Client: The target is a HeH/LEM domain-containing protein from Pseudomonas, possibly just one domain of it: MGKFTGIAYEPHPVSPERKAELREQGLKILDVRFKPEADEEAVDLTKLKVDVIKARLTAKGVEFDAAAKKPELLELLLKQEEA

My starting antibody Fv is: VH: EVQLQESGPSLVKPSQTLSLTCSVTGDSVTSGAWSWIRKFPGNKLEYMGYIKADGRTLYHPSLKSRISITRDTSKNQYYLQLNSVTTEDTATYYCARKDLEYWGQGTSVTVSS VL: DIVLTQSPATLSVTPGDSVSLSCRASQSIDRFLHWYQQKSHESPRLLIKYATESMSGIPSRFSGSGSGTDFTLSINSVETEDFGMYFCQQRVLTILTFGGGTKLEIK

A model of the two together, with the target as the first chain:
Amino acid sequence: MGKFTGIAYEPHPVSPERKAELREQGLKILDVRFKPEADEEAVDLTKLKVDVIKARLTAKGVEFDAAAKKPELLELLLKQEEA
Amino acid sequence: EVQLQESGPSLVKPSQTLSLTCSVTGDSVTSGAWSWIRKFPGNKLEYMGYIKADGRTLYHPSLKSRISITRDTSKNQYYLQLNSVTTEDTATYYCARKDLEYWGQGTSVTVSS
Amino acid sequence: DIVLTQSPATLSVTPGDSVSLSCRASQSIDRFLHWYQQKSHESPRLLIKYATESMSGIPSRFSGSGSGTDFTLSINSVETEDFGMYFCQQRVLTILTFGGGTKLEIK
């Protein structure tokens, strides 16, 4: 029962030399077309509007002072996402 | 206590794929988010990306075409794959929980002919 | 992109000296900056989160200050165990970035 140490995503066709290299490393070779796409894009959290931040906190059940300023709201959101 | 441990080859040839494993104990890879970071010669740190509890990923834009972060929840492990490496990928690689409070020991990887 | 510029690159001191390490951000990041220590052959260690909040177990001689674009890590009366690298890191982008580091070394 063989186990791979990981997956290599390669454009096909894969040359015999490249196959040997990847298999020597114990990698399962899949066509690059099957590589999962990253589902998230990088975001600058300081660009979120206050209303958006409050909506996210409310959806997570996090209480906050209605008069809280954006930095405090962002800190709550960041701590929630890191936990 | 949360503990992370990297494992994998210390030497990889150019154009090959670097494949690393992070074994996690004391926490579940299905909760929170889990990261890979590397430190180049010269002490520059680069955040490579993460995988979240739901399996969604985020990658550094400069690595997006070559990187894959995956996991095996039954083994409580997550993985780094970096394709088509060059000598510029020589670094110490760390796994860490996304809050960066818990880090593995790091594993030194050299890319050389 | 947010660039974090740490200065000085190297700081040579005698144990007992008090020092300040600077981190400047290319845009305001409010208080969302963390400080890390990395000694030789060790992993980074989180010292200060959110500019000023010391982690449990961090000696009181370490303190953080600043907000916006200018941040400082202060070490009062440096001890021999404090020599190593210090990095700042922003937390406002989902792709995290680190400063270039300050090396604290014995004079």

Which site are we looking at?

Consultant: An acidic loop from Glu37 to Asp44, the helical Leu45 and Thr46 after it, a helical face between Lys70 and Glu82, and the terminal Ala83. Binder residues carry H: or L: for the heavy or light chain, target residues have no prefix, and numbering runs sequentially along each chain. Every structure and change in binding here is computed, not measured.

Client: What does H:T57R + L:L93V do, in CDR-H2 and CDR-L3?

Consultant: The starting design has no reliable pose, so the old residues have no known partners. This variant comes out ahead in the prediction and becomes the baseline. H:Arg57 forms a salt bridge with Asp39 and a backbone hydrogen bond with Glu40, while L:Val93 rests against Asp44. A positive charge plausibly suits this acidic loop, though either substitution could be responsible.

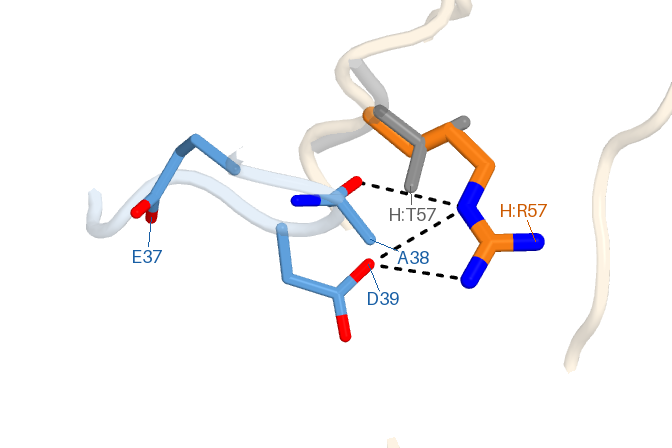
H:T57R beside Glu37, Ala38 and Asp39, with the old side chain gray, the new one orange and target residues blue. In every panel, a dashed line is a polar contact in that particular model; the discussion ignores those that don't recur across predictions.

Client: And H:K98L + L:D30Y? H:Lys98 in CDR-H3 grazes Glu81, and L:Asp30 in CDR-L1 lies against Pro71.

Consultant: The modelled interface improves, and both substitutions carry forward. H:Leu98 has no consistent partner at this stage, but L:Tyr30 covers Thr46, Pro71 and Leu74. An aromatic ring probably fits that largely nonpolar patch better than a carboxylate.

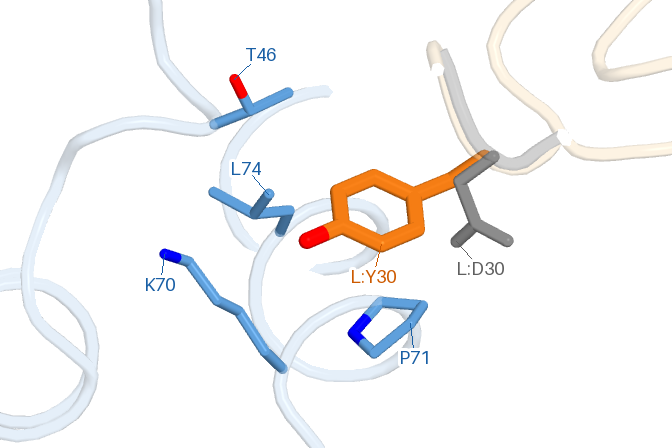
L:D30Y with Thr46, Lys70, Pro71 and Leu74.

Client: What about H:R57T + L:V93S? H:Arg57 now sits near the like-charged Lys35 and bonds backbone to backbone with Ala38 and Glu40. L:Val93 touches Asp44.

Consultant: This variant is less likely to bind, by the model. H:Thr57 loses steady contact, and L:Ser93 only brushes Val43 through Leu45. H:Arg56, H:Leu58 and H:Lys64 also lose contacts along Glu40 through Ala42, suggesting a looser hold on the whole loop.

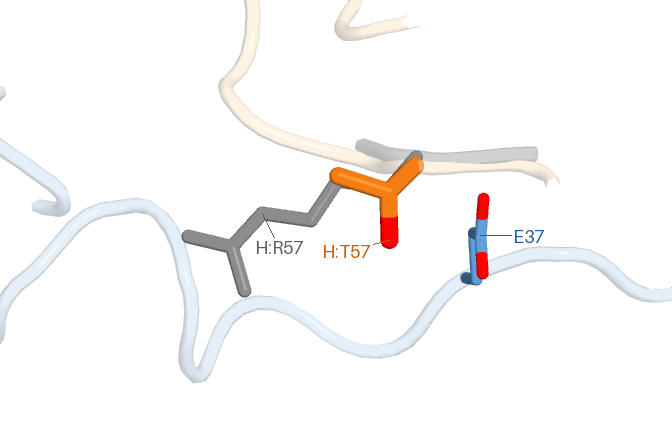
H:R57T near Glu37.

Client: Take H:Y50H + L:T94F. H:Tyr50 hydrogen-bonds to Glu40, while L:Thr94 bonds to the Val43 backbone and leans on Leu45.

Consultant: It falls far behind in the prediction, with no trustworthy pose left to inspect. Histidine may not reach Glu40, or phenylalanine may crowd the loop, but those are guesses.

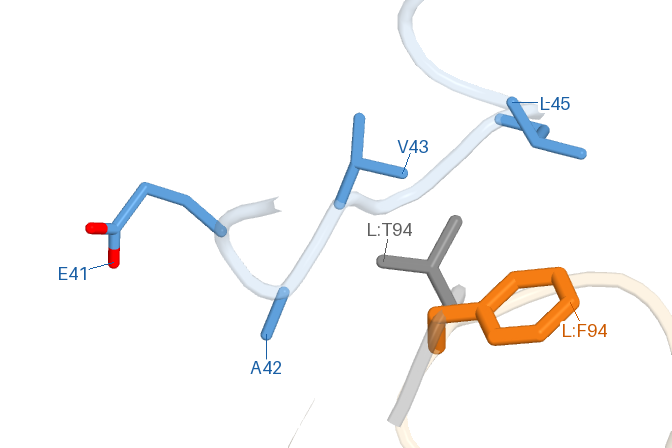
L:T94F with Glu41, Ala42, Val43 and Leu45.

Client: How about H:R57Y + L:Y30F? The arginine holds the Ala38 and Glu40 backbone, and the tyrosine covers Thr46, Pro71 and Leu74.

Consultant: The prediction is about level, and the baseline stays. L:Phe30 keeps the same partners, so the hydroxyl looks dispensable. H:Tyr57 lies along Pro36 through Ala38, with backbone bonds to Glu37 and Asp39. The pose shifts, and H:Tyr50 and H:Lys52 trade Glu40 for Asp39, apparently an even exchange here.

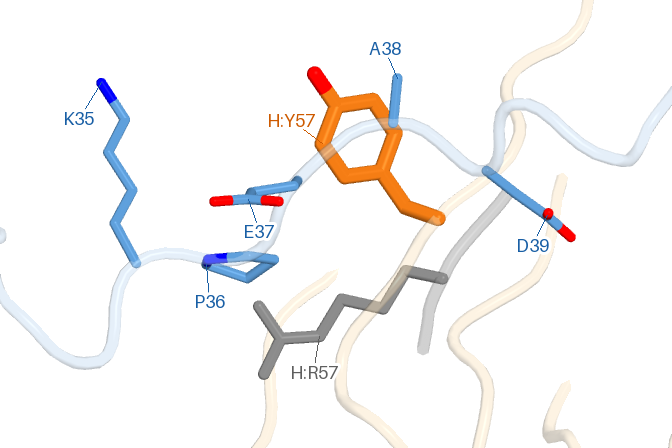
H:R57Y with the target stretch from Lys35 to Asp39.

Client: What happens with L:R31Y + L:F32L in CDR-L1? L:Arg31 has no regular partner, and L:Phe32 touches Pro71, Leu74, Glu75 and Leu78.

Consultant: The modelled interface improves greatly, making this the baseline. L:Tyr31 packs against Pro71 and Glu75 and hydrogen-bonds to both Glu75 and the Pro71 backbone. The smaller L:Leu32 keeps Leu74 and Glu75. The tyrosine seems to put an idle position to work, and leucine may give it room, although their contributions cannot be separated.

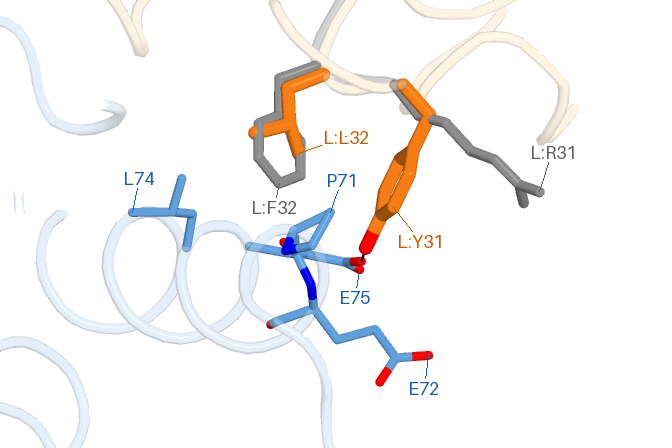
L:R31Y + L:F32L with Pro71, Glu72, Leu74 and Glu75.

Client: And L:Y30F + L:R91Y? L:Tyr30 still covers its patch. L:Arg91 in CDR-L3 packs on Leu78 and Glu82, bonds to the Leu78 backbone, and forms salt bridges with Glu81 and Glu82.

Consultant: By the model, this one is much less likely to bind. L:Phe30 retains the patch and adds Lys70, whereas L:Tyr91 keeps only the Leu78 packing. H:Arg57 and L:Thr94 also lose some loop contacts. Since L:Y30F appeared in a neutral variant earlier, the lost arginine is the likelier cause.

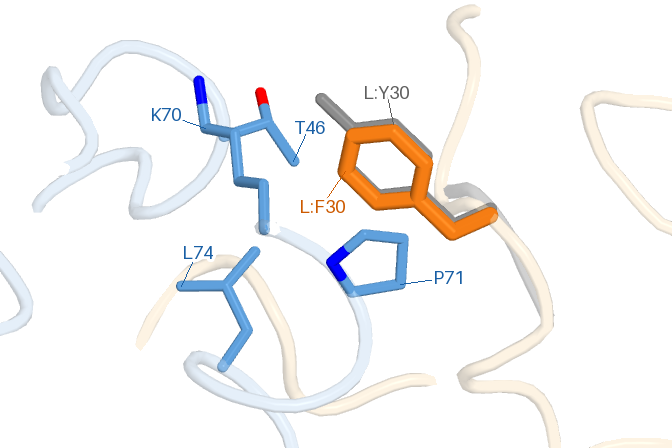
L:Y30F with Thr46, Lys70, Pro71 and Leu74.

Client: Consider L:L32F + L:V93L, where L:Leu32 meets Leu74 and Glu75, and L:Val93 meets Asp44.

Consultant: The modelled interface deteriorates sharply. L:Phe32 regains Pro71 and Leu78, and L:Leu93 still touches Asp44. However, the pose moves, and L:Arg91 loses its bonds to Glu81 and the Leu78 backbone. Added bulk at either position may displace more valuable interactions.

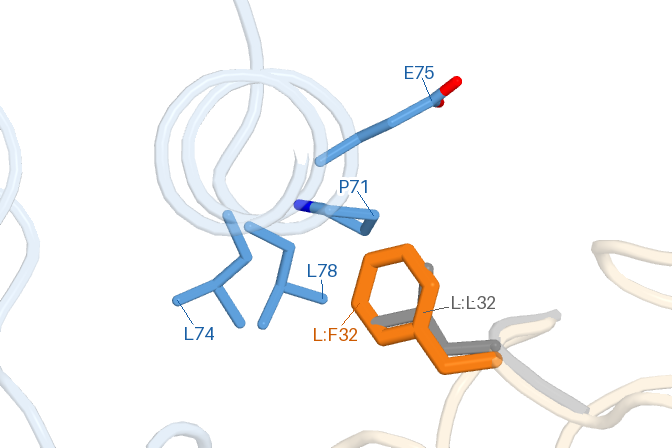
L:L32F with Pro71, Leu74, Glu75 and Leu78.

Client: What of H:L58T + L:R91F? H:Leu58 lies across Glu40, Glu41 and Ala42, and L:Arg91 holds Leu78, Glu81 and Glu82.

Consultant: It comes out far behind in the prediction. H:Thr58 reaches only Ala42, and H:Tyr50 and H:Lys52 lose contacts with Glu40. L:Phe91 packs against Leu78 and Glu81 but cannot form salt bridges. Both ends of the site probably suffer, despite a new backbone bond between H:Ala33 and Glu82.

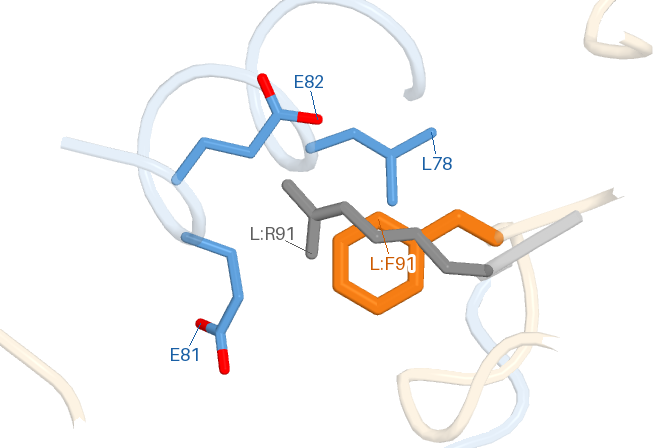
L:R91F with Leu78, Glu81 and Glu82.

Client: And H:L58S + L:V93A, shrinking the leucine on Glu40 through Ala42 and the valine on Asp44?

Consultant: That variant is less likely to bind, by the model. H:Ser58 retains only Glu40, and L:Ala93 merely skims Val43 through Thr46. The pose shifts, giving CDR-H2 new contacts at Ala38 and Asp39. The small side chains presumably leave the middle of the loop poorly supported.

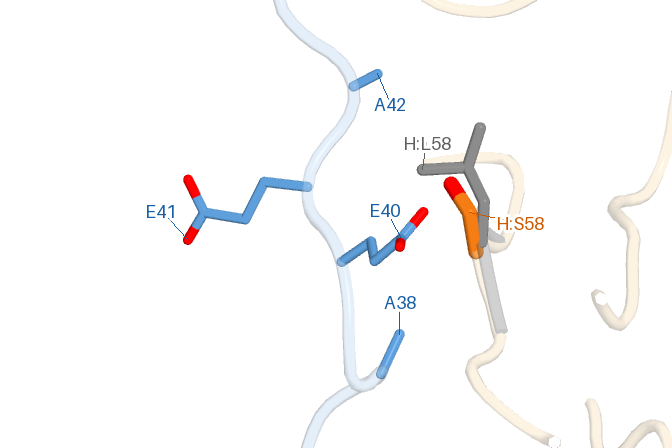
H:L58S with Ala38, Glu40, Glu41 and Ala42.

Client: How does H:Y50I + H:R56Y fare? Both old residues press on Glu40, the tyrosine with a hydrogen bond and the arginine with a salt bridge.

Consultant: The modelled interface deteriorates badly, and the pose changes. H:Ile50 has no lasting target contact, and H:Tyr56 only packs against Glu40. Depriving that carboxylate of these polar partners is the likely cost.

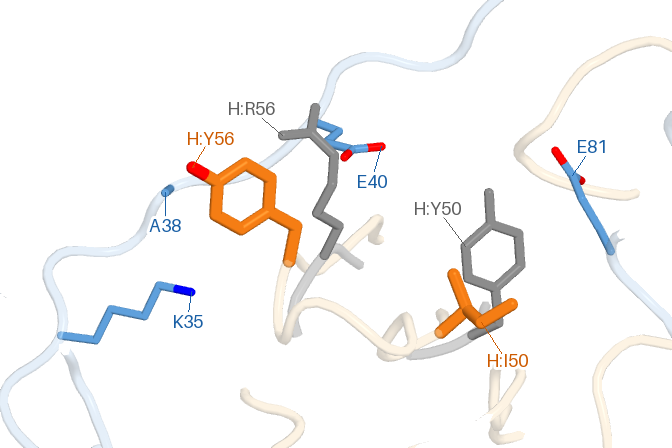
H:Y50I + H:R56Y with Lys35, Ala38, Glu40 and Glu81.

Client: What about H:R57N + L:R91Y? In this baseline H:Arg57 forms salt bridges with Glu37 and Asp39 besides its backbone bonds, and L:Arg91 pairs with Glu81 and Glu82.

Consultant: The prediction puts it far behind. H:Asn57 keeps just the Glu40 backbone bond, L:Tyr91 keeps just Leu78, and L:Thr94 loses its packing on the loop. Removing positive charge opposite both acidic clusters probably explains it.

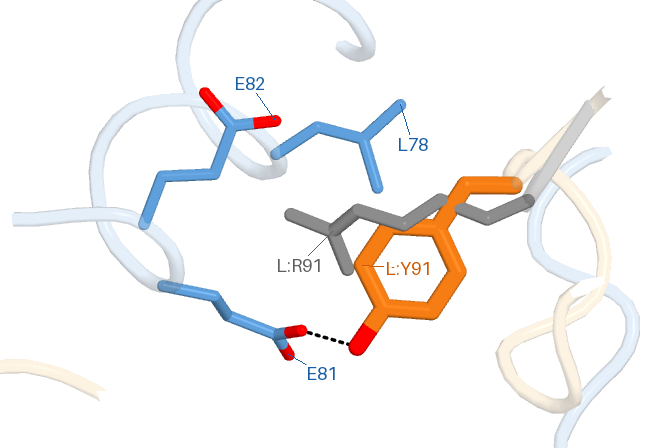
L:R91Y with Leu78, Glu81 and Glu82.

Client: Then H:R56S + L:T94S? H:Arg56 pairs with Glu40, while L:Thr94 lies along Ala42 through Asp44 and bonds backbone to backbone with Val43.

Consultant: The modelled interface is essentially unchanged, so the baseline stands. H:Ser56 still touches Glu40, with a hydrogen bond replacing the salt bridge. L:Ser94 gives up packing but keeps the Val43 backbone bond. Small polar residues seem sufficient at both positions.

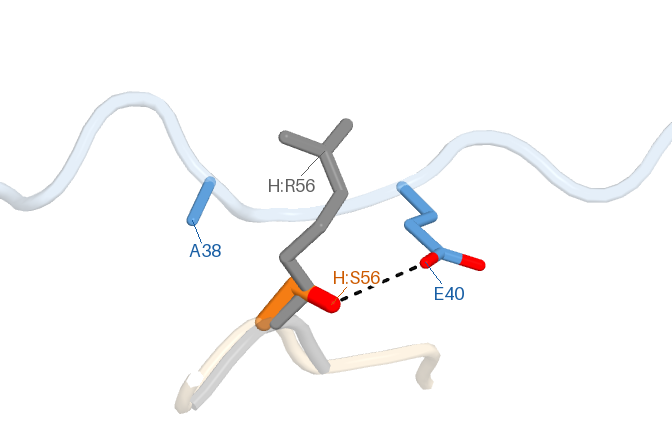
H:R56S with Ala38 and Glu40.

Client: And L:Y31N + L:T94S? L:Tyr31 packs and hydrogen-bonds at Pro71 and Glu75, and L:Thr94 holds the loop around Val43.

Consultant: This variant is far less likely to bind, by the model. L:Asn31 still bonds to Glu75 but lacks the ring packing and the Pro71 bond. L:Ser94 keeps hold of Val43 and was tolerated in the previous variant, which points to the missing tyrosine. New salt bridges from L:Lys49 to Glu82 and L:Glu53 to Lys79 do not compensate.

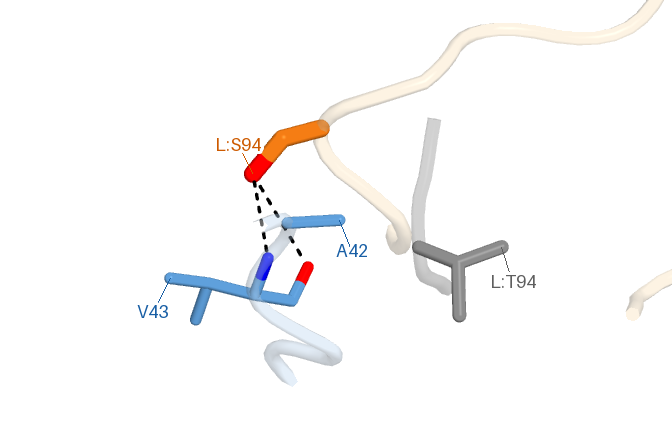
L:T94S with Ala42 and Val43.

Client: What does H:Y59R + L:Y31T give? H:Tyr59 hardly reaches Asp39, while L:Tyr31 engages Pro71 and Glu75.

Consultant: A large deterioration in the modelled interface. H:Arg59 gains a salt bridge with Asp39, but L:Thr31 only grazes Pro71, and L:Arg91 loses its bonds to Leu78 and Glu81. The weaker hold on the helix seems to outweigh the added charge pair.

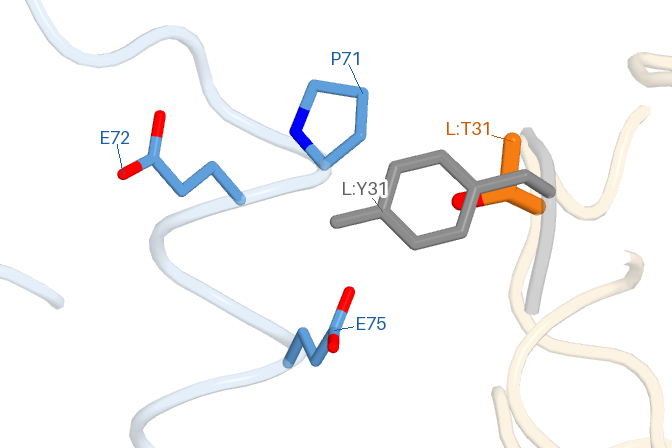
L:Y31T with Pro71, Glu72 and Glu75.

Client: Take H:R57T + L:Y31R, replacing the arginine at Glu37 through Glu40 and the tyrosine at Pro71 and Glu75.

Consultant: It ends up far behind in the prediction, with a shifted pose. H:Thr57 hydrogen-bonds to Asp39 and the Glu40 backbone but makes no salt bridges. L:Arg31 pairs with Glu75 and leaves Pro71 uncovered. Charge alone appears a poor replacement for the ring, though both substitutions may contribute.

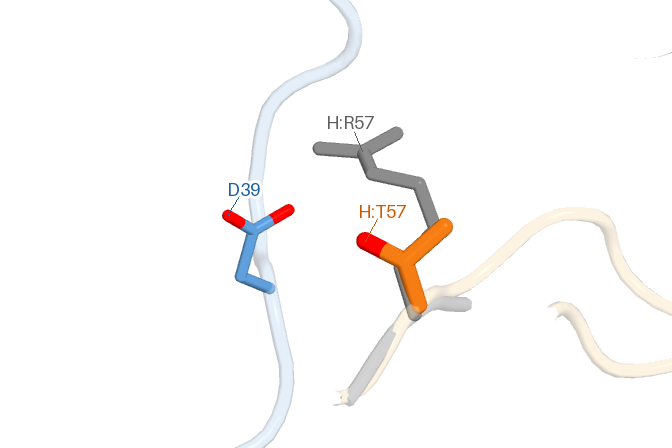
H:R57T beside Asp39.

Client: How about H:R57Y + L:V93W? H:Arg57 pairs with Glu37 and Asp39, and L:Val93 rests on Asp44.

Consultant: The model rates it much less likely to bind. H:Tyr57 again lies along Pro36 through Ala38, and H:Tyr50 and H:Lys52 move from Glu40 to Asp39. L:Trp93 touches Val43 and Asp44. A similar shift was harmless earlier, so tryptophan's bulk is suspect, but this baseline's arginine also has salt bridges to lose.

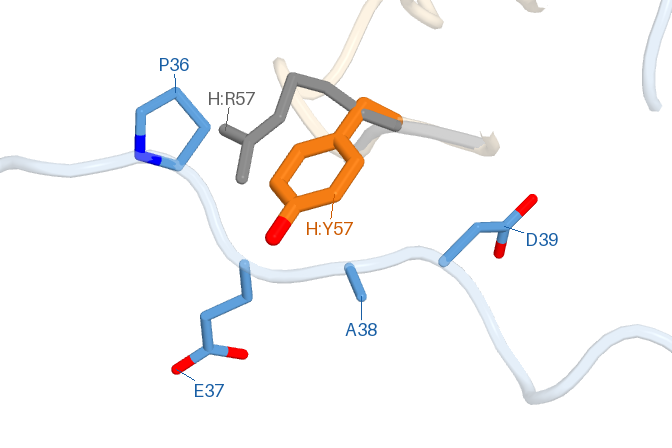
H:R57Y with Pro36, Glu37, Ala38 and Asp39.

Client: And H:G32D + L:Y50I? H:Gly32 in CDR-H1 makes a backbone bond with Ala83, and L:Tyr50 in CDR-L2 lies against Glu75 and Lys79.

Consultant: The modelled interface deteriorates severely. H:Asp32 loses that bond and scarcely touches Glu82 and Ala83, while L:Ile50 keeps only Glu75. A carboxylate may be repelled by the target's acidic end, and the lost Lys79 packing could matter too.

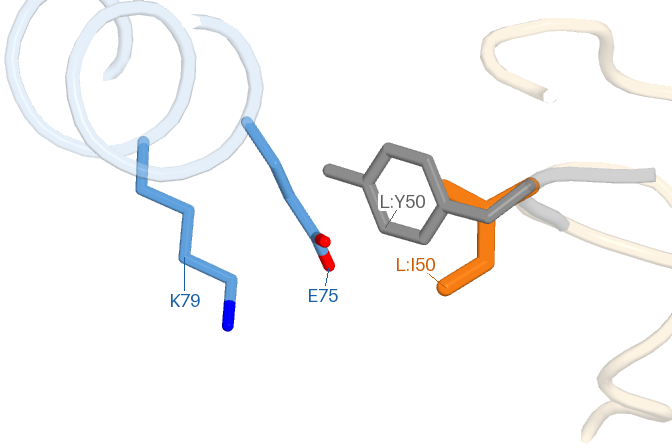
L:Y50I with Glu75 and Lys79.

Client: Which design is best overall?

Consultant: The one carrying H:T57R + H:K98L + L:D30Y + L:R31Y + L:F32L + L:L93V. It comes out far ahead of the start in the prediction, with a confidently modelled interface in which H:Leu98 now touches Glu81 and Glu82.

Its sequence is: VH: EVQLQESGPSLVKPSQTLSLTCSVTGDSVTSGAWSWIRKFPGNKLEYMGYIKADGRRLYHPSLKSRISITRDTSKNQYYLQLNSVTTEDTATYYCARLDLEYWGQGTSVTVSS VL: DIVLTQSPATLSVTPGDSVSLSCRASQSIYYLLHWYQQKSHESPRLLIKYATESMSGIPSRFSGSGSGTDFTLSINSVETEDFGMYFCQQRVVTILTFGGGTKLEIK

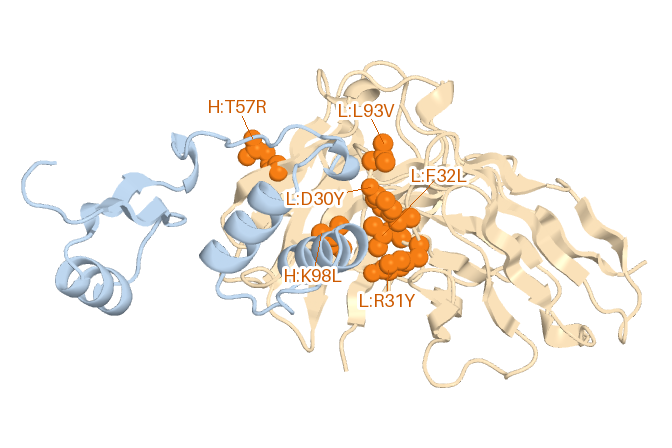
The whole final complex, with the target pale blue, the binder pale orange and side chains that differ from the start as orange spheres.

Client: So what does this target want from a binder?

Consultant: The predictions favor holding the acidic loop and the helical face together. On the helix, they favor an aromatic at L:30 over Thr46, Pro71 and Leu74, tyrosine at L:31 for ring packing and hydrogen bonds, and a compact leucine at L:32. Arginine at L:91 spans Leu78, Glu81 and Glu82.

On the loop, they favor polar partners for Glu40, including H:Tyr50 and H:Lys52, with arginine or serine at H:56. H:Arg57 pairs with Glu37 and Asp39, although tyrosine was tolerated there in one setting. H:Leu58 and L:Val93 supply medium-sized nonpolar packing, while L:Val92 and threonine or serine at L:94 make backbone bonds to Leu45 and Val43.

The predictions disfavor aromatics at L:91, small or charged replacements for L:Tyr31, and replacing H:Tyr50. They also argue against shrinking H:Leu58, making L:93 smaller or bulkier, and placing an acid near Glu82. Every variant pairs its substitutions, so these preferences are inferences, firmest where they recur, as at L:31 and L:91.